# Substitutions in a nanobody against a Sporolactobacillus PqqD family protein

Target, a PqqD family protein from Sporolactobacillus: METYYIRKKDRDTVEVEDEDSLMIIDTDVSTVTRLNGTGSQCWALLKERQSSESLARSLLTEQKQVTGDNELSRLSSDIQIFLDEMVHCGLIENEG

Starting nanobody (VHH): QVQLQESGGGSVQAGGSLTLSCAASGYFFYPIVTGWFRQAPGKENEGVAAINTVKDTTTYADSVKGRFTISRDNAKDTVYLRMNSLKPEDTAIYYCASSIREGVSFDSFRYWGQGTQVTVSS

Modelled complex:
């Protein structure tokens, strides 16, 4: 079974974008999270339910990169670390 | 996650200078705080200097104030430690570390480099 994640809908956040980064400012707890382009793409996709694998597949398709099963598995593992950290930041939630 | 690579270590005589570099590459996050820690043989890890890369605020250990300067590249996740007036007591493995949160305690730093040796001889 895959674990799914989605943006928390009850958070007041402000996004500040430039060409190579996104800052998410959580105004409820006055914290800053700074994402690179890949993190920003994941954040955008997390408006909908996502798993580590679904994010990995979406990122590879969007970037038009050809990868083997090993690269997909590595990216999925790295995305899982990202998702865990975003849950810890209080920006996304686990939907079981 | 963030990957860190130190460079610039080496051997110098007491009174000399070295500049260490920490190049960060992020898969998803840019760090908020980057700092330097050091470990001499038989000693515990010691925080040396840290910089908040959003606010450009710095902190230093008392043992290095006035001799070491932490700075960053304007548009990059590269952080520098300029070490002047080096002493034999500064001999250690220097580690770059970063956090995606504000905080300068050892426990706040989740991402670590492999370390670079600095040796200061009399």
């Amino acid at each position: 079974m895959e674990t799914y994640y989605i943006r928390k809908k009850d958070r007041d956040t402000v996004e500040v974008e430039d060409e190579d980064s996104l800052m998410i400012i959580d105004t409820d707890v006055s914290t800053v999270t700074r994402l690179n382009g890949t993190g920003s793409q994941c954040w955008a996709l997390l408006k909908e339910r996502q798993s580590s694998e679904s994010l990995a597949r979406s990122l590879l398709t969007e970037q038009k990169q050809v990868t083997g099963d090993n690269e997909l598995s590595r990216l999925s593992s790295d995305i899982q670390i990202f998702l865990d950290e975003m849950v810890h930041c209080g920006l996304i939630e686990n939907e079981g | 996650q963030v990957q860190l690579q130190e460079s610039g270590g080496g051997s110098v005589q007491a009174g000399g200078s070295l500049t260490l570099s920490c190049a960060a590459s992020g898969y998803f996050f840019y760090p908020i705080v980057t700092g330097w820690f050091r470990q001499a043989p038989g000693k515990e890890n010691e925080g040396v200097a840290a910089i908040n890369t959003v606010k450009d605020t710095t902190t230093y250990a008392d043992s290095v104030k006035g001799r070491f300067t932490i700075s960053r590249d304007n548009a990059k996740d590269t952080v520098y430690l300029r070490m002047n007036s080096l002493k034999p007591e500064d001999t250690a493995i220097y580690y770059c570390a970063s956090s995606i949160r504000e905080g300068v305690s050892f426990d706040s730093f989740r991402y670590w480099g492999q370390g670079t040796q600095v040796t200061v001889s009399s």

The site combined a target strand (T33 to L35), the loop residue N36, and helices carrying T38 to C42 and D78 to C89. The nanobody's CDR1 ran along the strand and against the helices, while CDR3 sat by target E85. Numbering is sequential along each chain and follows no antibody scheme. All structures and binding effects here, however plausible, were computed rather than measured.

Each design was built on the baseline, meaning the best design so far, and compared with it.

## R to H at position 101

Changing R to H at position 101 in CDR3 scored level with the baseline and was not kept. Arginine had formed a salt bridge with target E85 and touched C89. Histidine hydrogen-bonded to E85 and leaned on target H88, apparently a fair exchange.

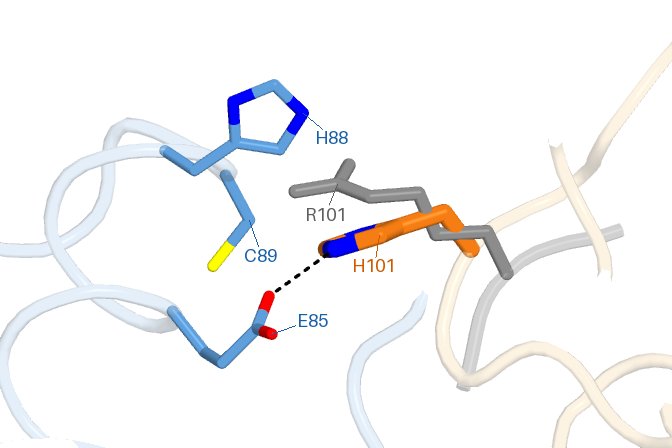
R to H at position 101, with the old side chain gray, the new one orange, and target E85, H88 and C89 blue. Dashes in these pictures mark polar contacts in a single prediction; only those that persist from model to model count as bonds in the text.

## S to G at position 108

S to G at position 108 in CDR3 left predicted binding about the same, so the baseline stood. Neither residue had a lasting target contact, although binder R101 picked up a hydrogen bond to target H88.

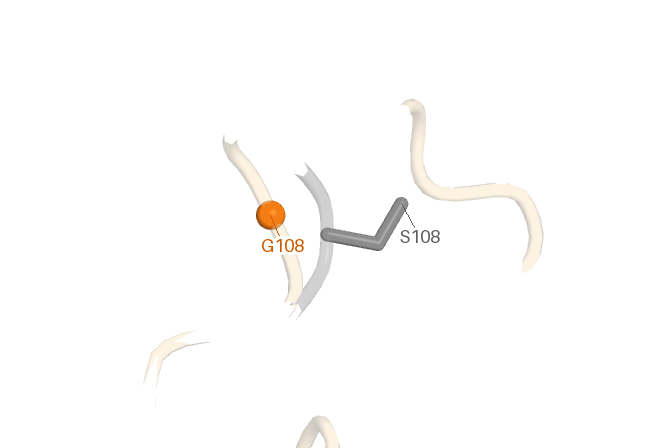
S to G at position 108, with no target residue near enough to draw.

## Y to H at position 27

In CDR1, Y to H at position 27 was computed to be neutral and was set aside. The backbone hydrogen bond to target N36 survived, while tyrosine's packing against target D78 was lost at no evident cost.

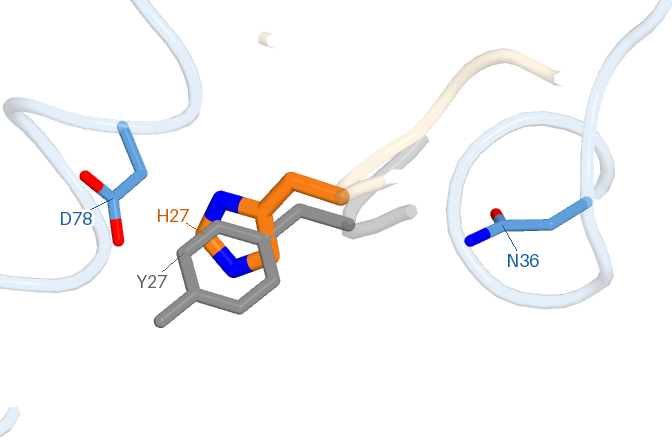
Y to H at position 27, beside target N36 and D78.

## Y to F at position 27

Y to F at position 27 also tied with the baseline, which stayed. Phenylalanine retained the packing against target D78 but lost the bond to N36. Neither contact seemed essential on its own.

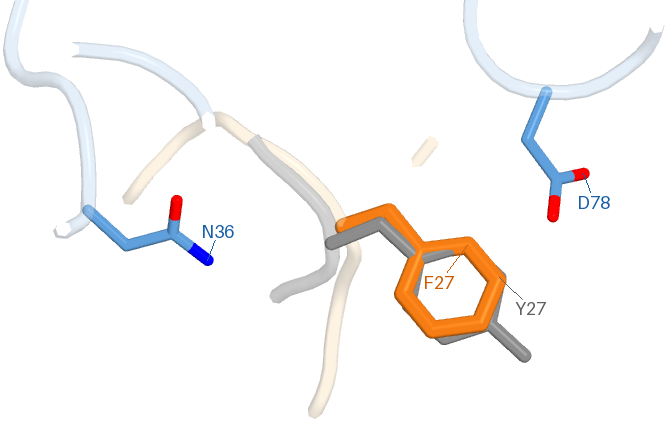
Y to F at position 27, beside target N36 and D78.

## Y to Q at 27, I to V at 32, S to G at 108

Combining Y to Q at position 27, I to V at position 32 and S to G at position 108 scored above the baseline, and all three were carried forward. Q27 kept tyrosine's contacts and added a hydrogen bond to target D78, a natural partner for an amide. Binder V32 rested against target R34 as isoleucine had, G108 stayed clear of the target, and binder E102 gained packing with target T31 and V32. The new hydrogen bond may have helped, but its contribution was not isolated.

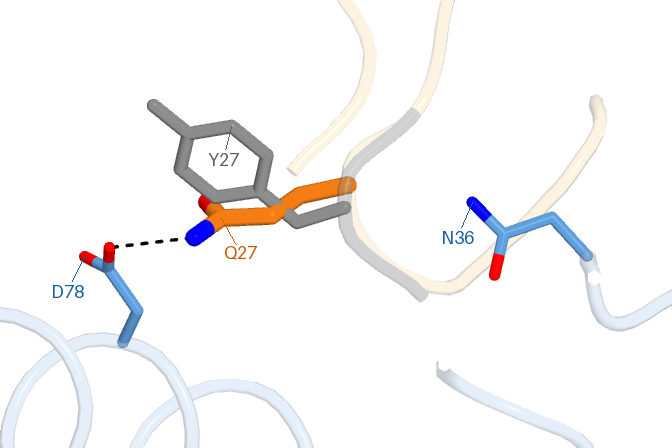
Y to Q at position 27, with target N36 and D78.

## F to L at 28, V to I at 54

With F to L at position 28 and V to I at position 54, the design was predicted to bind far worse and was dropped. F28 had nestled among target T38, G39, C42, D78, I79 and F82, while V54 in CDR2 had touched target V32. The variant could not be placed reliably on the target, and either substitution could have been responsible.

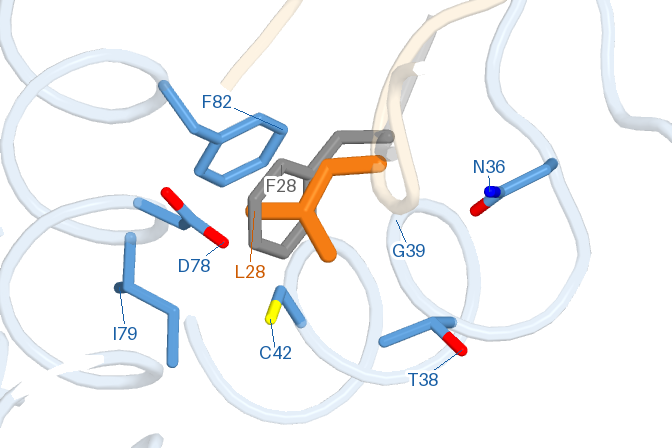
F to L at position 28, with target residues including G39, C42, I79 and F82.

## F to Y at position 28

F to Y at position 28 scored below the baseline and was rejected. Tyrosine kept the backbone pairing with target N36 and most of the packing, but lost target C42. Binder I100 gained contact with target C89. The largely nonpolar pocket probably accommodated the extra hydroxyl poorly.

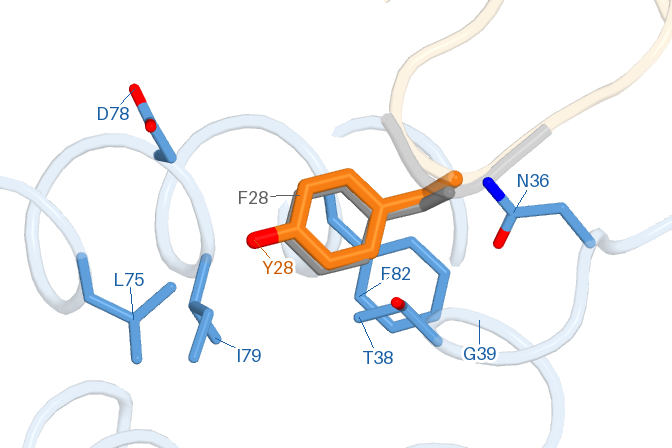
F to Y at position 28, with target residues including G39, L75, I79 and F82.

## Q to Y at 27, I to V at 100, E to P at 102

Together, Q to Y at position 27, I to V at position 100 and E to P at position 102 were computed to be strongly unfavorable and were discarded. Q27 had hydrogen-bonded to target D78, I100 had lain against target E85, and E102 had bonded to the backbone of target V32. Proline may have distorted CDR3, but there was no dependable model of the complex to check.

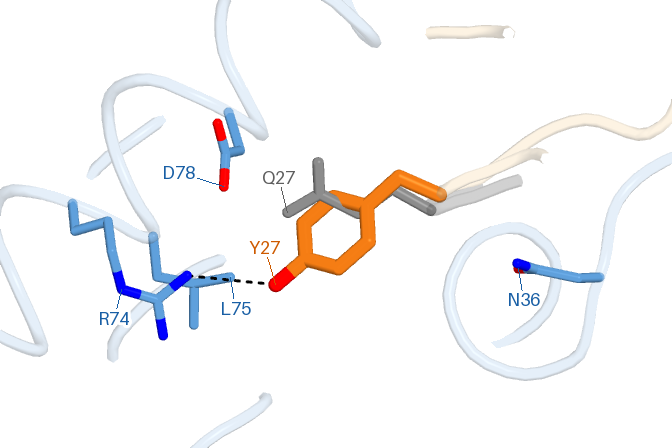
Q to Y at position 27, with target N36, R74, L75 and D78.

## F to G at 29, P to L at 31, Y to G at 111

The design with F to G at position 29, P to L at position 31 and Y to G at position 111 scored far below the baseline and went no further. F29 had sat among target T33, L35, F82, E85 and M86. The P31 backbone had hydrogen-bonded to target R34, and Y111 to target E85. Removing aromatic rings plausibly cost packing and rigidity, though the new binding geometry was too uncertain to interpret.

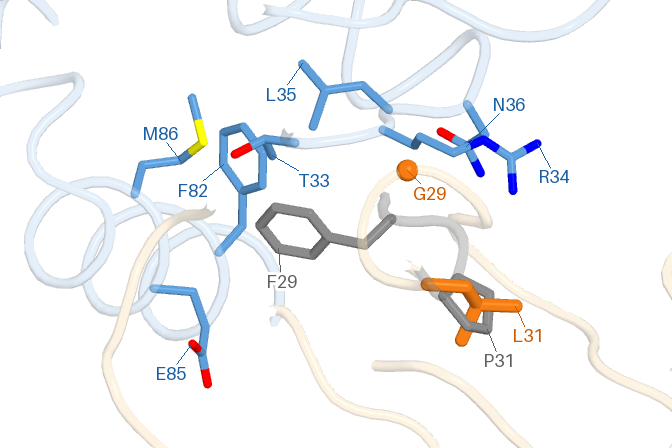
F to G at position 29 and P to L at position 31, laid onto the earlier design's pose near target T33 to N36, F82, E85 and M86.

## Y to M at 30, G to T at 103

Y to M at position 30 with G to T at position 103 was predicted to bind far better and became the baseline. In CDR1, M30 kept the backbone pairing with target R34 and packing against R34 and N36, but gave up target S21 and L35. T103 in CDR3, like glycine, made no persistent contact.

Framework K76 gained a salt bridge to target D18 and a backbone hydrogen bond to target R34, while binder E102 lost its packing. The slimmer methionine may have let the framework settle closer, but threonine could also have contributed by reshaping CDR3.

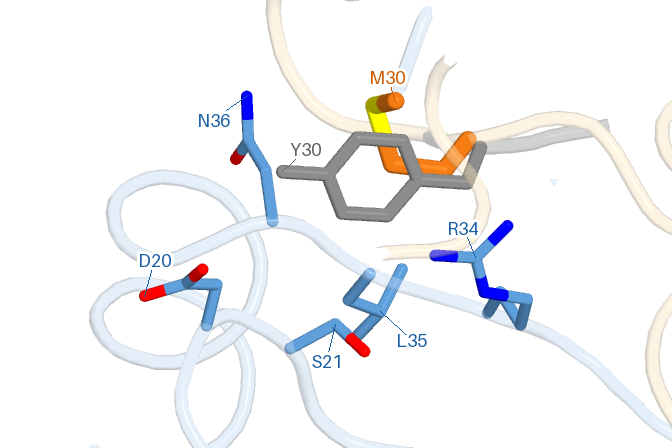
Y to M at position 30, with target D20, S21, R34, L35 and N36.

## F to S at position 29

F to S at position 29 scored far below the new baseline and was not kept. Where phenylalanine had packed between the target's strand and helix, serine only grazed the surface, and binder M30 lost its contact with target N36. A new hydrogen bond from binder Y111 to target E85 did not compensate. This spot appeared to need hydrophobic bulk.

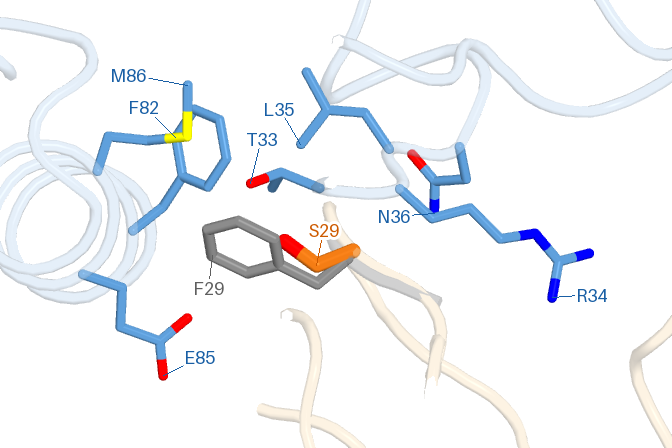
F to S at position 29, with target T33 to N36, F82, E85 and M86.

## T to M at position 34

T to M at position 34 of the binder was computed to be favorable and joined the baseline. Neither version of this CDR1 residue held a contact with the target, so the contacts did not explain the gain. Methionine might have supported the loop from within the nanobody.

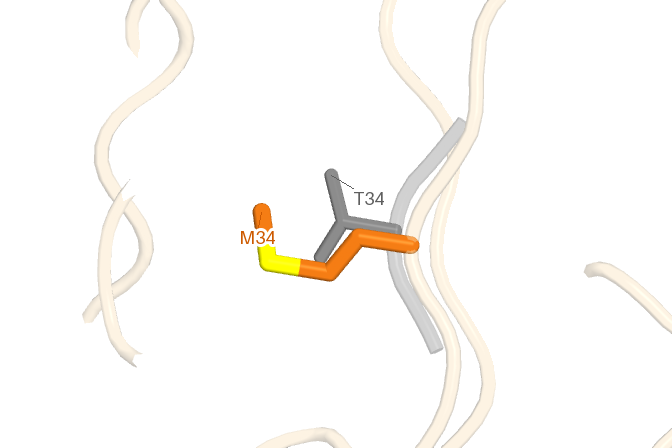
T to M at binder position 34, with no target residue within drawing range.

## M to Y at 30, V to A at 33, V to L at 54

M to Y at position 30, V to A at position 33 and V to L at position 54 jointly scored far below the baseline, which remained. Y30 recovered its original contacts, position 33 stayed off the target, and L54 lost valine's contact with target M23. The bonds from framework A75 and K76 to target R34 disappeared, as did the K76 salt bridge to target D18. Those losses may have outweighed the gains, though no single substitution could be blamed.

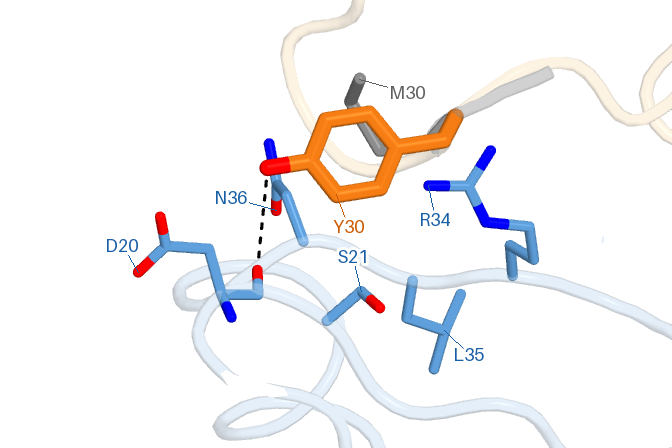
M to Y at position 30, with target D20, S21, R34, L35 and N36.

## Q to K at 27, F to Y at 29, V to R at 32

A design carrying Q to K at position 27, F to Y at position 29 and V to R at position 32 was predicted to bind far worse and was dropped. The original CDR1 residues had touched target D78, the patch around F82, and R34, respectively. No trustworthy placement emerged, so repulsion between binder R32 and target R34 was only a possible explanation.

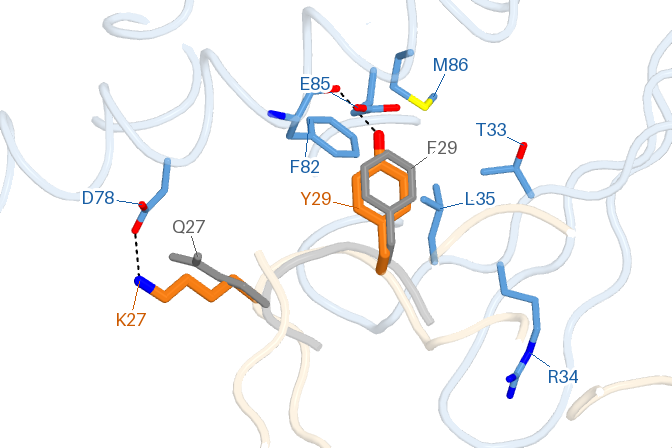
F to Y at position 29 and Q to K at position 27, with target residues including L35, D78, F82 and M86.

## V to L at 54, G to D at 108

Pairing V to L at position 54 with G to D at position 108 was computed to be highly unfavorable, leaving the baseline unchanged. L54 kept target V32 but lost M23 and R34, and position 108 still made no stable contact. Binder V32, A75 and K76 also let go of target R34. Both designs containing L54 had lost framework bonds, hinting that leucine was too bulky, although it was never tested alone.

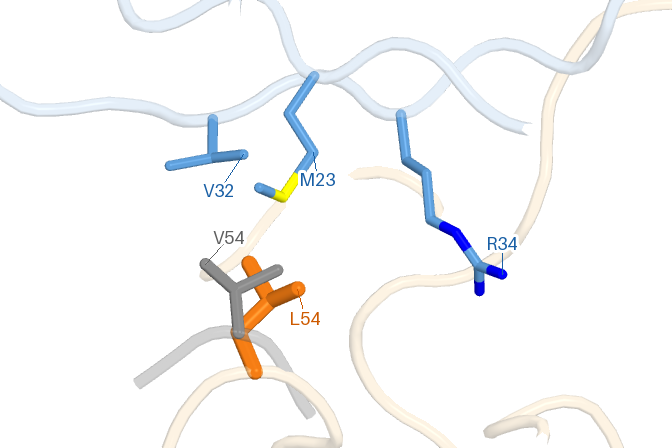
V to L at position 54, with target M23, V32 and R34.

## R to E at position 110

R to E at position 110 in CDR3 scored about even with the baseline and was not adopted. A salt bridge with target E85 gave way to neighboring negative charges. The contacts did not explain this tolerance, though solvent may have screened the pair.

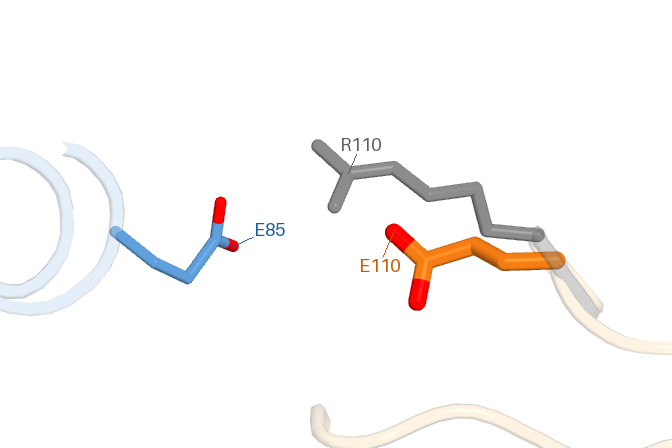
R to E at position 110, beside target E85.

## R to G at position 101

With R to G at position 101, the nanobody was predicted to bind worse, so arginine stayed. Glycine lost both the salt bridge to target E85 and the packing against H88. Since histidine had been tolerated earlier, reaching these residues probably mattered more than carrying a full charge.

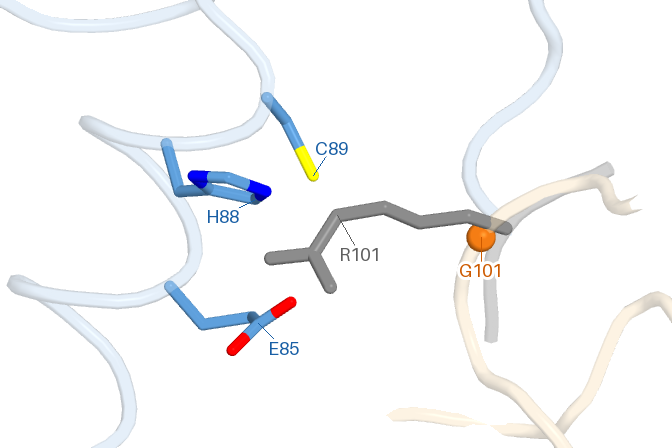
R to G at position 101, with target E85, H88 and C89.

## F to Y at position 29

Alone, F to Y at position 29 was computed to be neutral and was not carried forward. Tyrosine preserved the ring's packing and added hydrogen bonds to the backbone of target F82 and M86, perhaps offsetting the cost of burying a hydroxyl. The earlier loss alongside K27 and R32 therefore probably arose from those substitutions or from the combination.

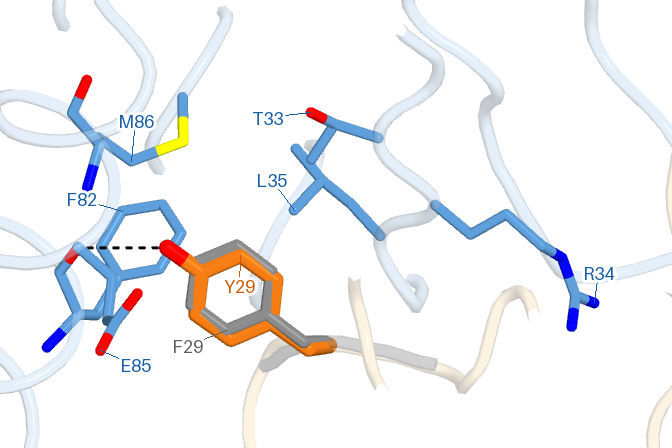
F to Y at position 29, with target T33 to L35, F82, E85 and M86.

## I to S at position 100

I to S at position 100 scored far below the baseline and was rejected. Packing against target E85 was replaced by backbone pairing with target R34. Binder R101 gained contact with target C89 but lost its E85 salt bridge, and binder V54 lost target R34. Isoleucine may have held CDR3 in position against the helix.

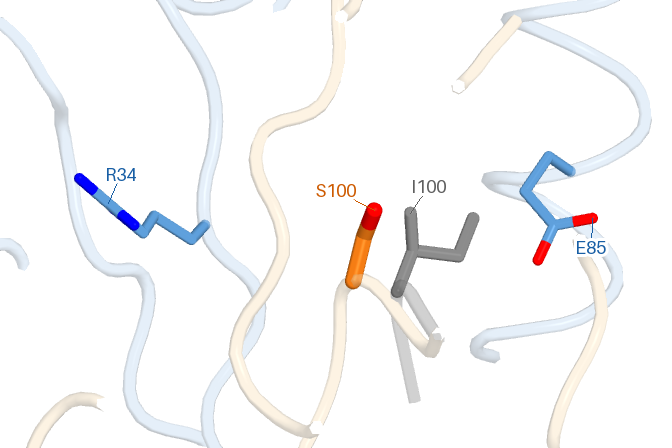
I to S at position 100, with target R34 and E85.

## The best design and what this target wants

The best design scored far above the start and had a confidently predicted interface. Its new residues were Q27, M30, V32, M34, T103 and G108.

Final sequence: QVQLQESGGGSVQAGGSLTLSCAASGQFFMPVVMGWFRQAPGKENEGVAAINTVKDTTTYADSVKGRFTISRDNAKDTVYLRMNSLKPEDTAIYYCASSIRETVSFDGFRYWGQGTQVTVSS

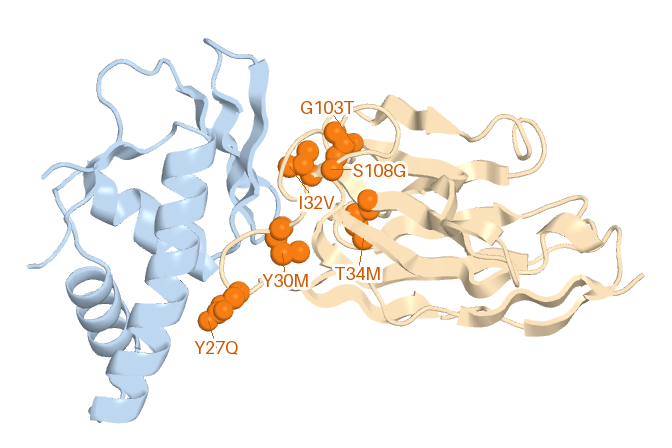
The whole final complex, with the target pale blue, the binder pale orange, and side chains that differ from the start as orange spheres.

The predictions favored a CDR1 that paired its backbone with target R34 and N36 and set aromatic rings against the helices: phenylalanine at 28, and phenylalanine or tyrosine at 29. In CDR3, they favored hydrophobic I100 and a side chain at 101 able to bond to target E85. Binder M34 helped without a direct contact.

Q27, M30 and V54, with framework K76 reaching target D18, also belonged to the favored arrangement, though that evidence came from combined substitutions. Position 27 accepted several side chains, and 110 tolerated charge reversal. The predictions argued against tyrosine at 28, serine at 29 or 100, glycine at 101 and, less certainly, larger side chains at 54.